Side-chain replacements in a minibinder against glycine cleavage system protein H

The target is glycine cleavage system protein H from Periweissella.

Target sequence: MSEKWYWTVEGADGRVRIGLTDQTRTELGDVSFVDLPKIGTVLAIGDALASIEATKAVLDFDTPFAGTVVAVNTVAIDKPSILSNSSQDDNWLVVLKN

Starting binder sequence: DLLFLYFYLLAGNPALAYRAFRGYYYSYKENNPEDEEGIRILKYYLKQAKEKYQEELERKRRADAQ

Predicted complex (target, then binder):
Amino acid sequence: MSEKWYWTVEGADGRVRIGLTDQTRTELGDVSFVDLPKIGTVLAIGDALASIEATKAVLDFDTPFAGTVVAVNTVAIDKPSILSNSSQDDNWLVVLKN
Amino acid sequence: DLLFLYFYLLAGNPALAYRAFRGYYYSYKENNPEDEEGIRILKYYLKQAKEKYQEELERKRRADAQ
């Protein structure tokens, strides 16, 4: 991969919100399924962060950062197509806290 | 036996096979971190399942375009 698959937005208290870049969403196409970790999961770099199935591809994403999962995009679990939207309010996956 | 089930599911339903085997792989890796050989073998088969599922998506796209 020549570019990062993810965008980040840093928040207070060491929180980092992670989501899908425009390029990653273009590579995927329309998202039909997403698997996200449970809140409370402790991740090390390289651990599984998400698996996404879409019309063009099936991609697995490892976490680029260590941390504890403190939030997940539960709307995307019920309606995966929201991850194909361009708004960061829609296409985010998790919030990690270090 | 697990390999037979794995190949059987791939022939019939690549999406289900991939999702099921991914779950099994991560559970195995978590519970057997010392079995480097087993983890490597399972990772290889998980990669094969993912590639088969990717091929199915491509085949559907080509069929829809015609």

All structures here are modeled, so read every effect on binding as a prediction rather than a measurement.

The first mutant, L57F in binder helix 3, is predicted to bind more weakly than the starting design, which serves as the reference until a mutant improves on it. Neither version has a reliable placement on the target, so contacts cannot explain the difference.

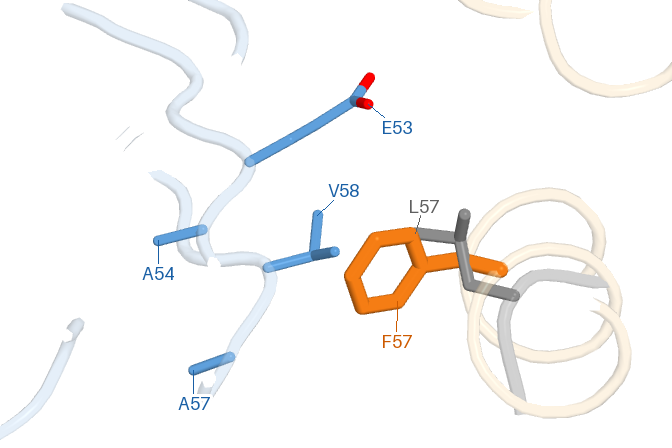
L57F near target Glu53, Ala54, Ala57 and Val58 (blue), with the old side chain in gray, the new one in orange and the old binder overlaid on the new pose. Throughout, dashed lines are the polar contacts of just the one model drawn; a bond that most other predictions lack is treated as absent in the text.

R22A, in helix 2, is computed to be unfavorable. It trims a long, positive side chain to a methyl group, and the binder's position remains uncertain.

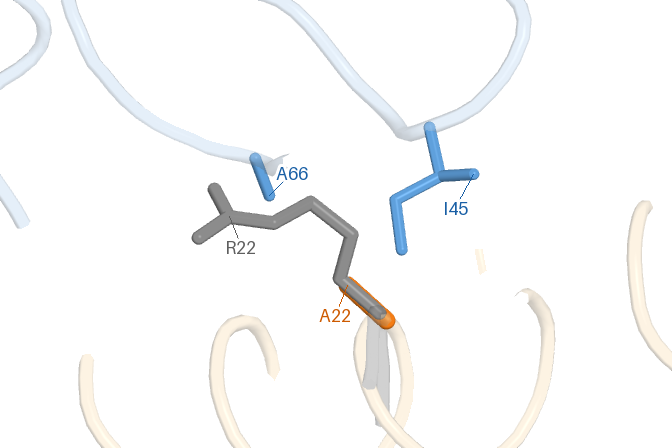
R22A with target Ile45 and Ala66, the old binder overlaid on the new pose.

With R19W, also in helix 2, the binder is predicted to bind more weakly. Trading a charge for a large aromatic ring yields no dependable interface to interpret.

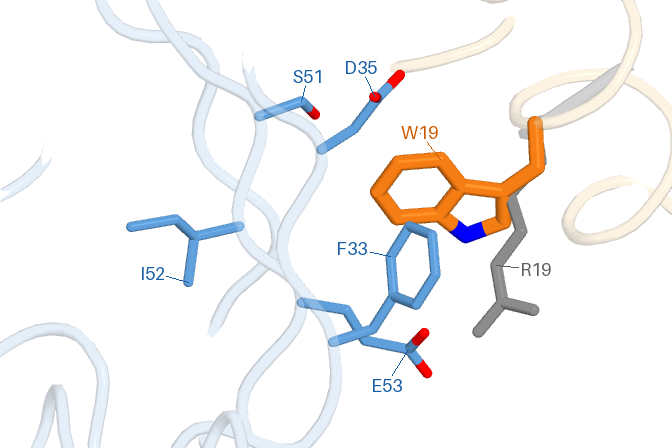
R19W with target Phe33, Asp35, Ser51 and Glu53.

The neighboring replacement Y18N is computed to be unfavorable. A small amide takes the place of a phenol ring, but how either meets the target is unresolved.

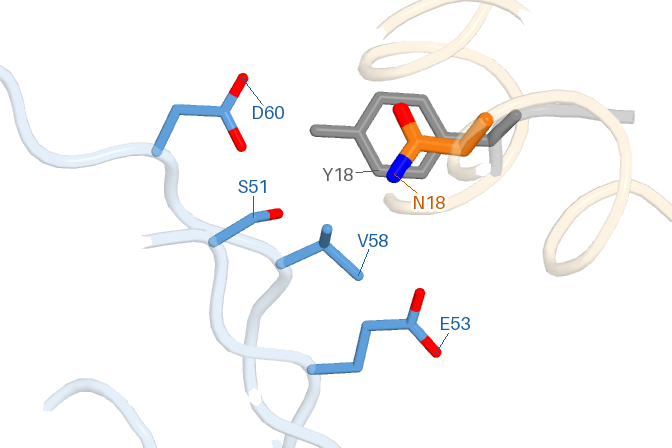
Y18N with target Ser51, Glu53, Val58 and Asp60.

The R19V mutant is predicted to bind more weakly. Like tryptophan at this position, the small, branched valine leaves the binder without a clear docking arrangement.

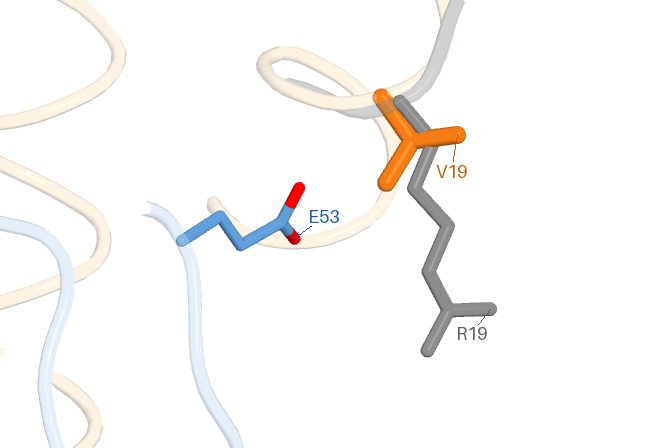
R19V with target Glu53, the old binder superimposed on the new pose.

Y26W, in helix 2, is predicted to bind more tightly and becomes the reference. The binder now adopts a well-defined pose. Its Trp26 lies against target Asp35, Leu36, Pro37 and the stretch from Ala48 to Ser51, and it hydrogen-bonds to Ser51. The indole probably suits this patch because it covers more surface than tyrosine's ring while still offering a hydrogen-bond donor.

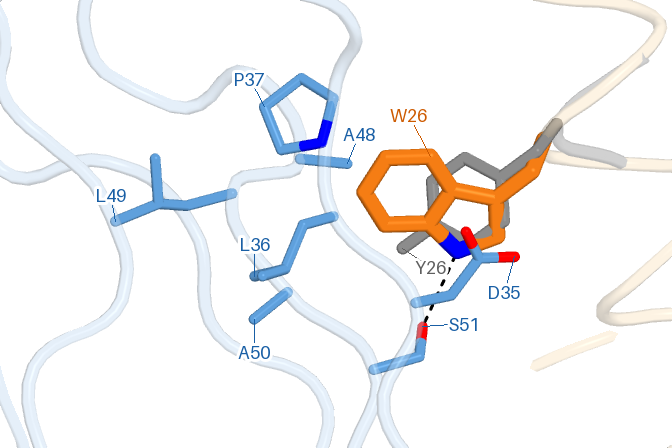
Y26W with target Asp35 to Pro37 and Ala48 to Ser51, the old binder overlaid on the new pose.

On this reference, L57V is computed to be unfavorable. Binder Leu57 rests against target Ala57, whereas the valine mutant cannot be placed reliably. The shorter side chain may not reach far enough to support this end of the interface.

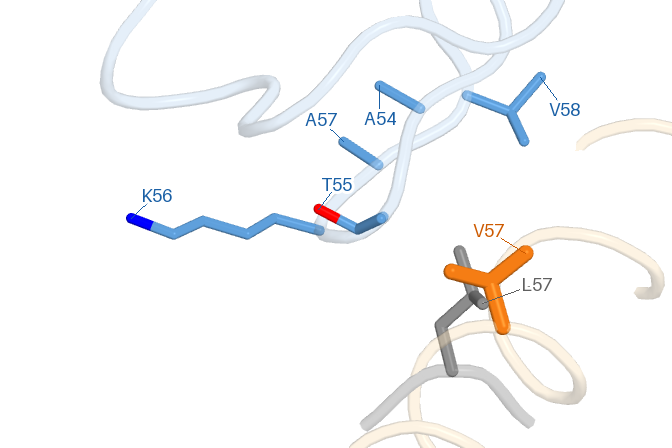
L57V with target Ala54 through Val58.

K50S, in helix 3, is predicted to bind much more tightly, making Y26W/K50S the reference. Binder Lys50 lies against target Val58 and Asp60 without forming a salt bridge, while Ser50 hydrogen-bonds to Asp60. A short hydroxyl side chain plausibly fits here better than a long lysine, despite lysine's complementary charge. The gain comes even though binder Tyr18 loses its hydrogen bond to Asp60, and binder Lys29 loses its packing and salt bridge with target Asp47.

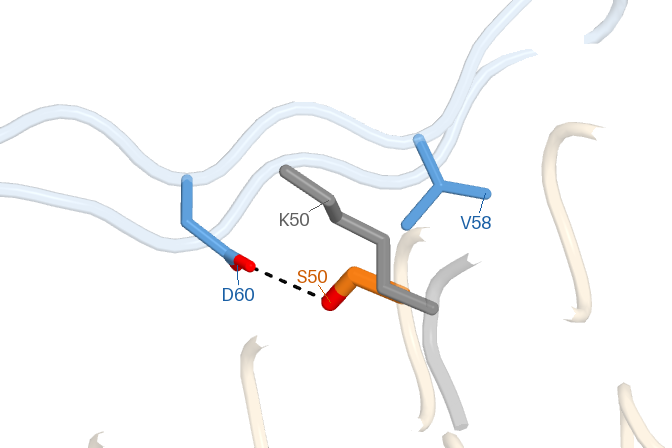
K50S with target Val58 and Asp60.

L57F, now made in Y26W/K50S, is predicted to bind more weakly. Where leucine touches target Ala57, phenylalanine spreads across Thr55 to Val58. Elsewhere, binder Tyr18 regains its hydrogen bond to target Asp60 but stops packing against Glu53, and binder Gln54 loses its hydrogen bond to the backbone of target Lys56. The ring may disturb its neighbors more than its added contact is worth.

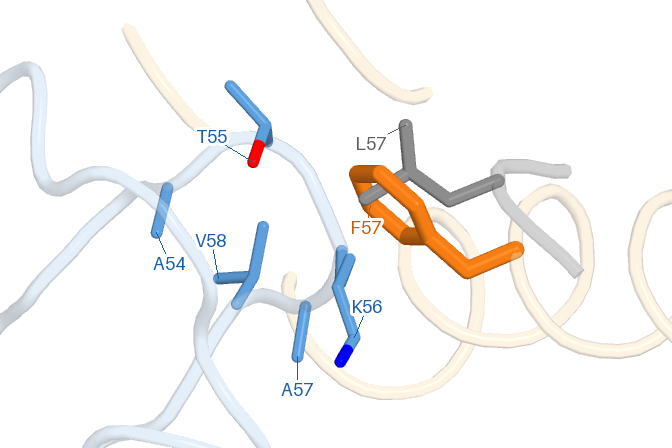
L57F with target Ala54 through Val58.

R22M is computed to be strongly unfavorable. In the reference, binder Arg22 packs against target Phe33 and Ser51 and forms a salt bridge with Glu53. With methionine, the pose becomes uncertain. Methionine is long and flexible but uncharged, which suggests that arginine's charged tip is important here.

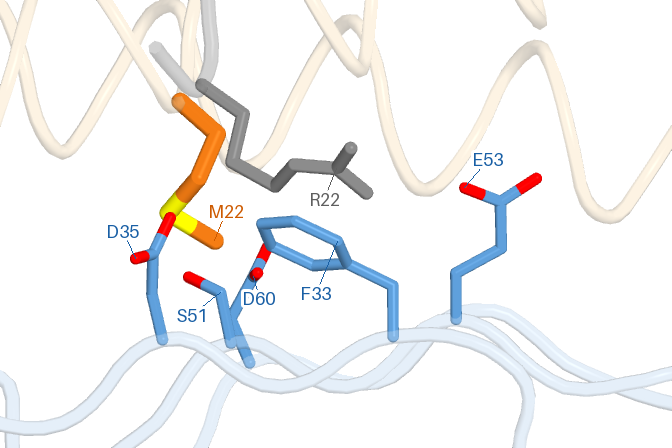
R22M overlaid on the earlier pose, with target Phe33, Ser51 and Glu53.

The Y18R mutant is predicted to bind far more weakly. Binder Tyr18 packs against target Glu53 and Val58. Arginine keeps the Val58 contact, forms salt bridges with Glu53 and Asp60, and hydrogen-bonds to Ser51 and the Leu59 backbone. Binder Arg19 and Arg22 also gain contacts, with target Phe33 and Asp35 respectively. However, binder Trp26 loses its packing against target Asp35, Leu36 and Ala50. New charge pairs, which must compete with water, apparently cannot make up for a poorly seated tryptophan.

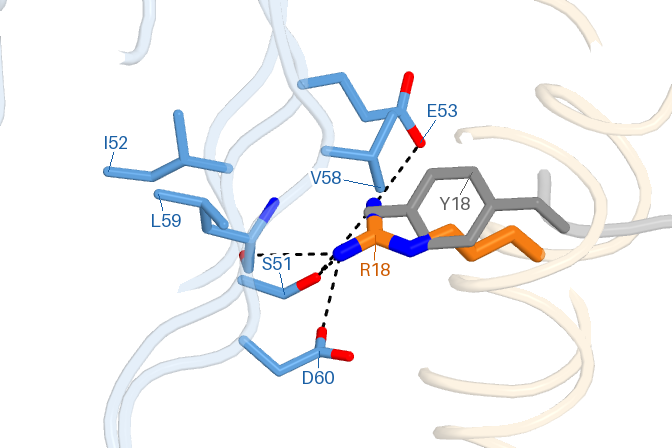
Y18R with target Ser51, Glu53 and Val58 to Asp60.

W26F is computed to be unfavorable. Phenylalanine reaches only target Phe33 and Asp35, giving up most of tryptophan's patch and the hydrogen bond to Ser51. Packing also disappears between binder Arg22 and target Ser51, binder Tyr25 and target Ala48, and binder Glu30 and target Lys38. The larger ring seems to help seat much of helix 2.

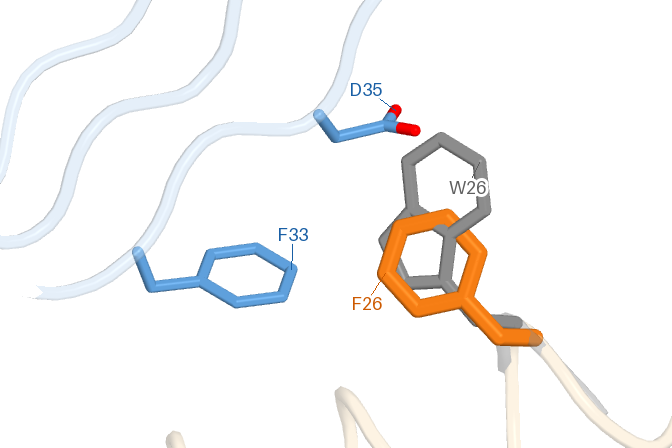
W26F with target Phe33 and Asp35, the old binder superimposed on the new pose.

With Y25E, in helix 2, the binder is predicted to bind much more weakly. Its Tyr25 leans on target Ala48, and the glutamate mutant has no settled placement. Lost aromatic packing, a negative charge facing an acidic surface, or both could be responsible.

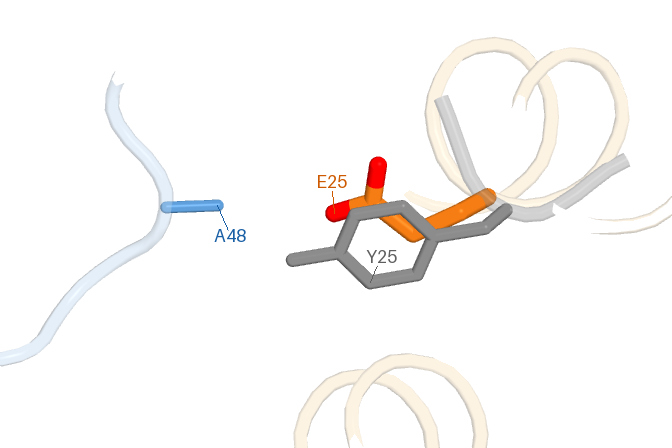
Y25E overlaid on the earlier pose, with target Ala48.

The replacement S50D is computed to be highly unfavorable. Binder Ser50 hydrogen-bonds to target Asp60, but with aspartate no reliable pose emerges. A carboxylate normally cannot donate that bond and probably repels Asp60, so a short side chain alone appears insufficient.

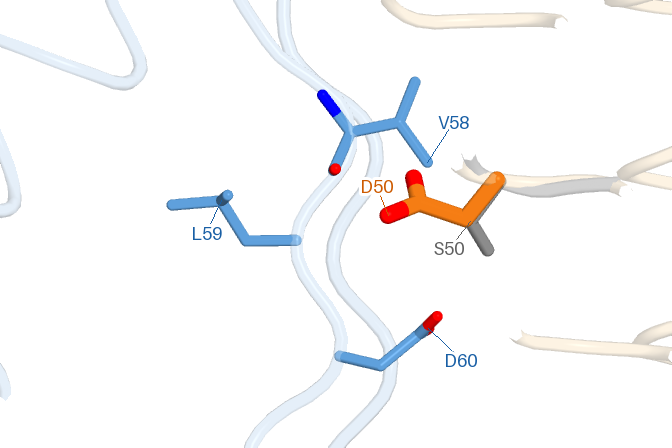
S50D superimposed on the earlier pose, with target Val58, Leu59 and Asp60.

W26Y, which restores the starting residue, is predicted to bind more weakly. The binder shifts, and its Tyr26 trades tryptophan's broad footprint for packing against target Phe33 and Asp35 and a hydrogen bond to Asp35. Binder Leu57 picks up target Lys56, but binder Arg22, Tyr25 and Glu30 lose the same packing as in W26F. Tryptophan thus keeps its predicted advantage with Ser50 present.

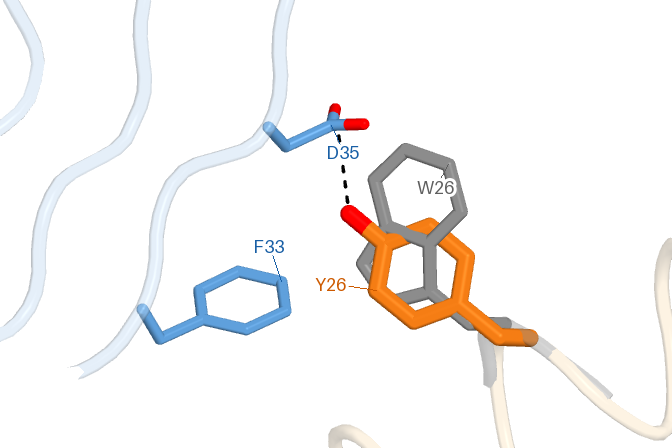
W26Y with target Phe33 and Asp35, the old binder overlaid on the new pose.

K29R, in helix 2, is computed to be favorable and is carried into the reference. Binder Lys29 only grazes target Ala48, whereas arginine hydrogen-bonds to that residue's backbone. The charge is unchanged, so the benefit likely comes from the reach and hydrogen-bonding geometry of the guanidinium group. It comes despite the loss of the bond between binder Gln54 and the backbone of target Lys56.

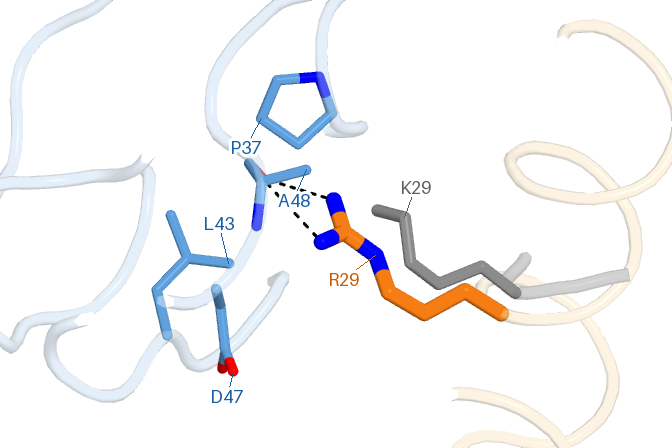
K29R with target Pro37, Leu43, Asp47 and Ala48.

The G23S mutant, in helix 2, is predicted to bind about as tightly as the reference, which stays in place. Neither glycine nor serine makes a persistent contact with the target, consistent with a neutral result.

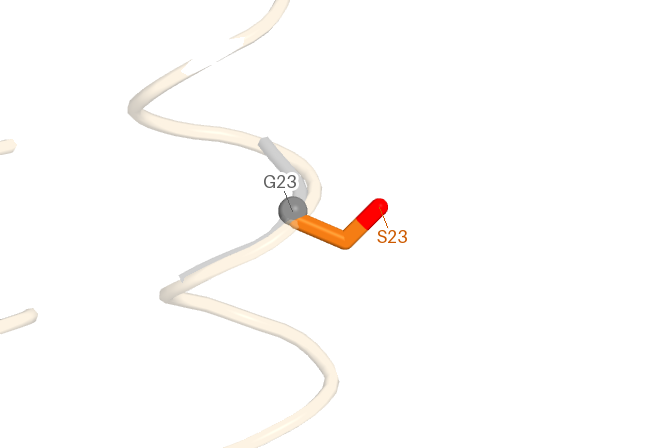
G23S, with no target residue near enough to draw.

K43R, in helix 3, is computed to be unfavorable. Binder Lys43 hydrogen-bonds to the backbone of target Gly46 and forms a salt bridge with Asp62. Arginine keeps that bridge and adds another to Asp60, along with packing against Ala48 and a bond to the Phe61 backbone, but it gives up Gly46. Binder Tyr25 and Leu46 also gain contacts, with target Ala48 and Asp60 respectively. These changes do not readily explain the outcome, although the lost Gly46 bond may matter.

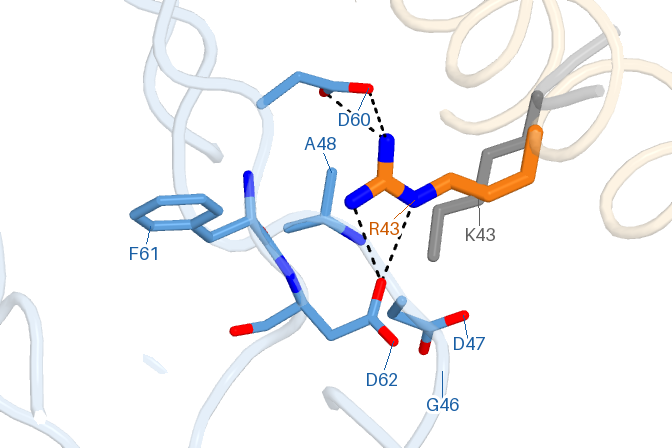
K43R with target Gly46 to Ala48 and Asp60 to Asp62.

The best design overall is Y26W/K29R/K50S. It is predicted to bind much more tightly than the starting design, and its interface is modeled with confidence.

Final binder sequence: DLLFLYFYLLAGNPALAYRAFRGYYWSYRENNPEDEEGIRILKYYLKQASEKYQEELERKRRADAQ

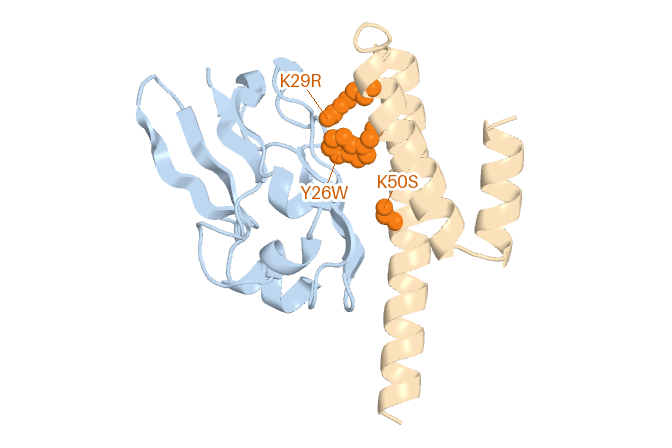
The final complex, with the target in pale blue, the binder in pale orange and the Y26W/K29R/K50S side chains as orange spheres.

The predictions favor a binder that combines broad aromatic packing with well-placed partners for this target's acidic side chains and exposed backbone. On binder helix 2, position 26 prefers tryptophan, which spans target Asp35 to Pro37 and Ala48 to Ser51. Tyrosines at 18 and 25 add packing, the former against target Glu53 and Val58 and the latter against Ala48. Arginines at 19 and 22 pair with target Glu53, arginine at 29 reaches the backbone of target Ala48, and glutamate at 30 rests against target Lys38.

On binder helix 3, the predictions favor a small, neutral hydrogen-bond donor at 50, facing target Asp60. They also favor lysine at 43, linking target Gly46 and Asp62, and a medium-sized leucine at 57, against target Ala57. Binder Tyr53 and Gln54 add packing and hydrogen bonds around target Glu53, Ala57 and Val58, although no mutant tests them.

The models disfavor smaller rings at binder position 26, acidic side chains at 25 or 50, uncharged replacements at 22, valine or phenylalanine at 57, and arginine at 18 or 43. Extra contacts alone are a poor guide, since several mutants gain them while giving up existing ones and are predicted to bind more weakly.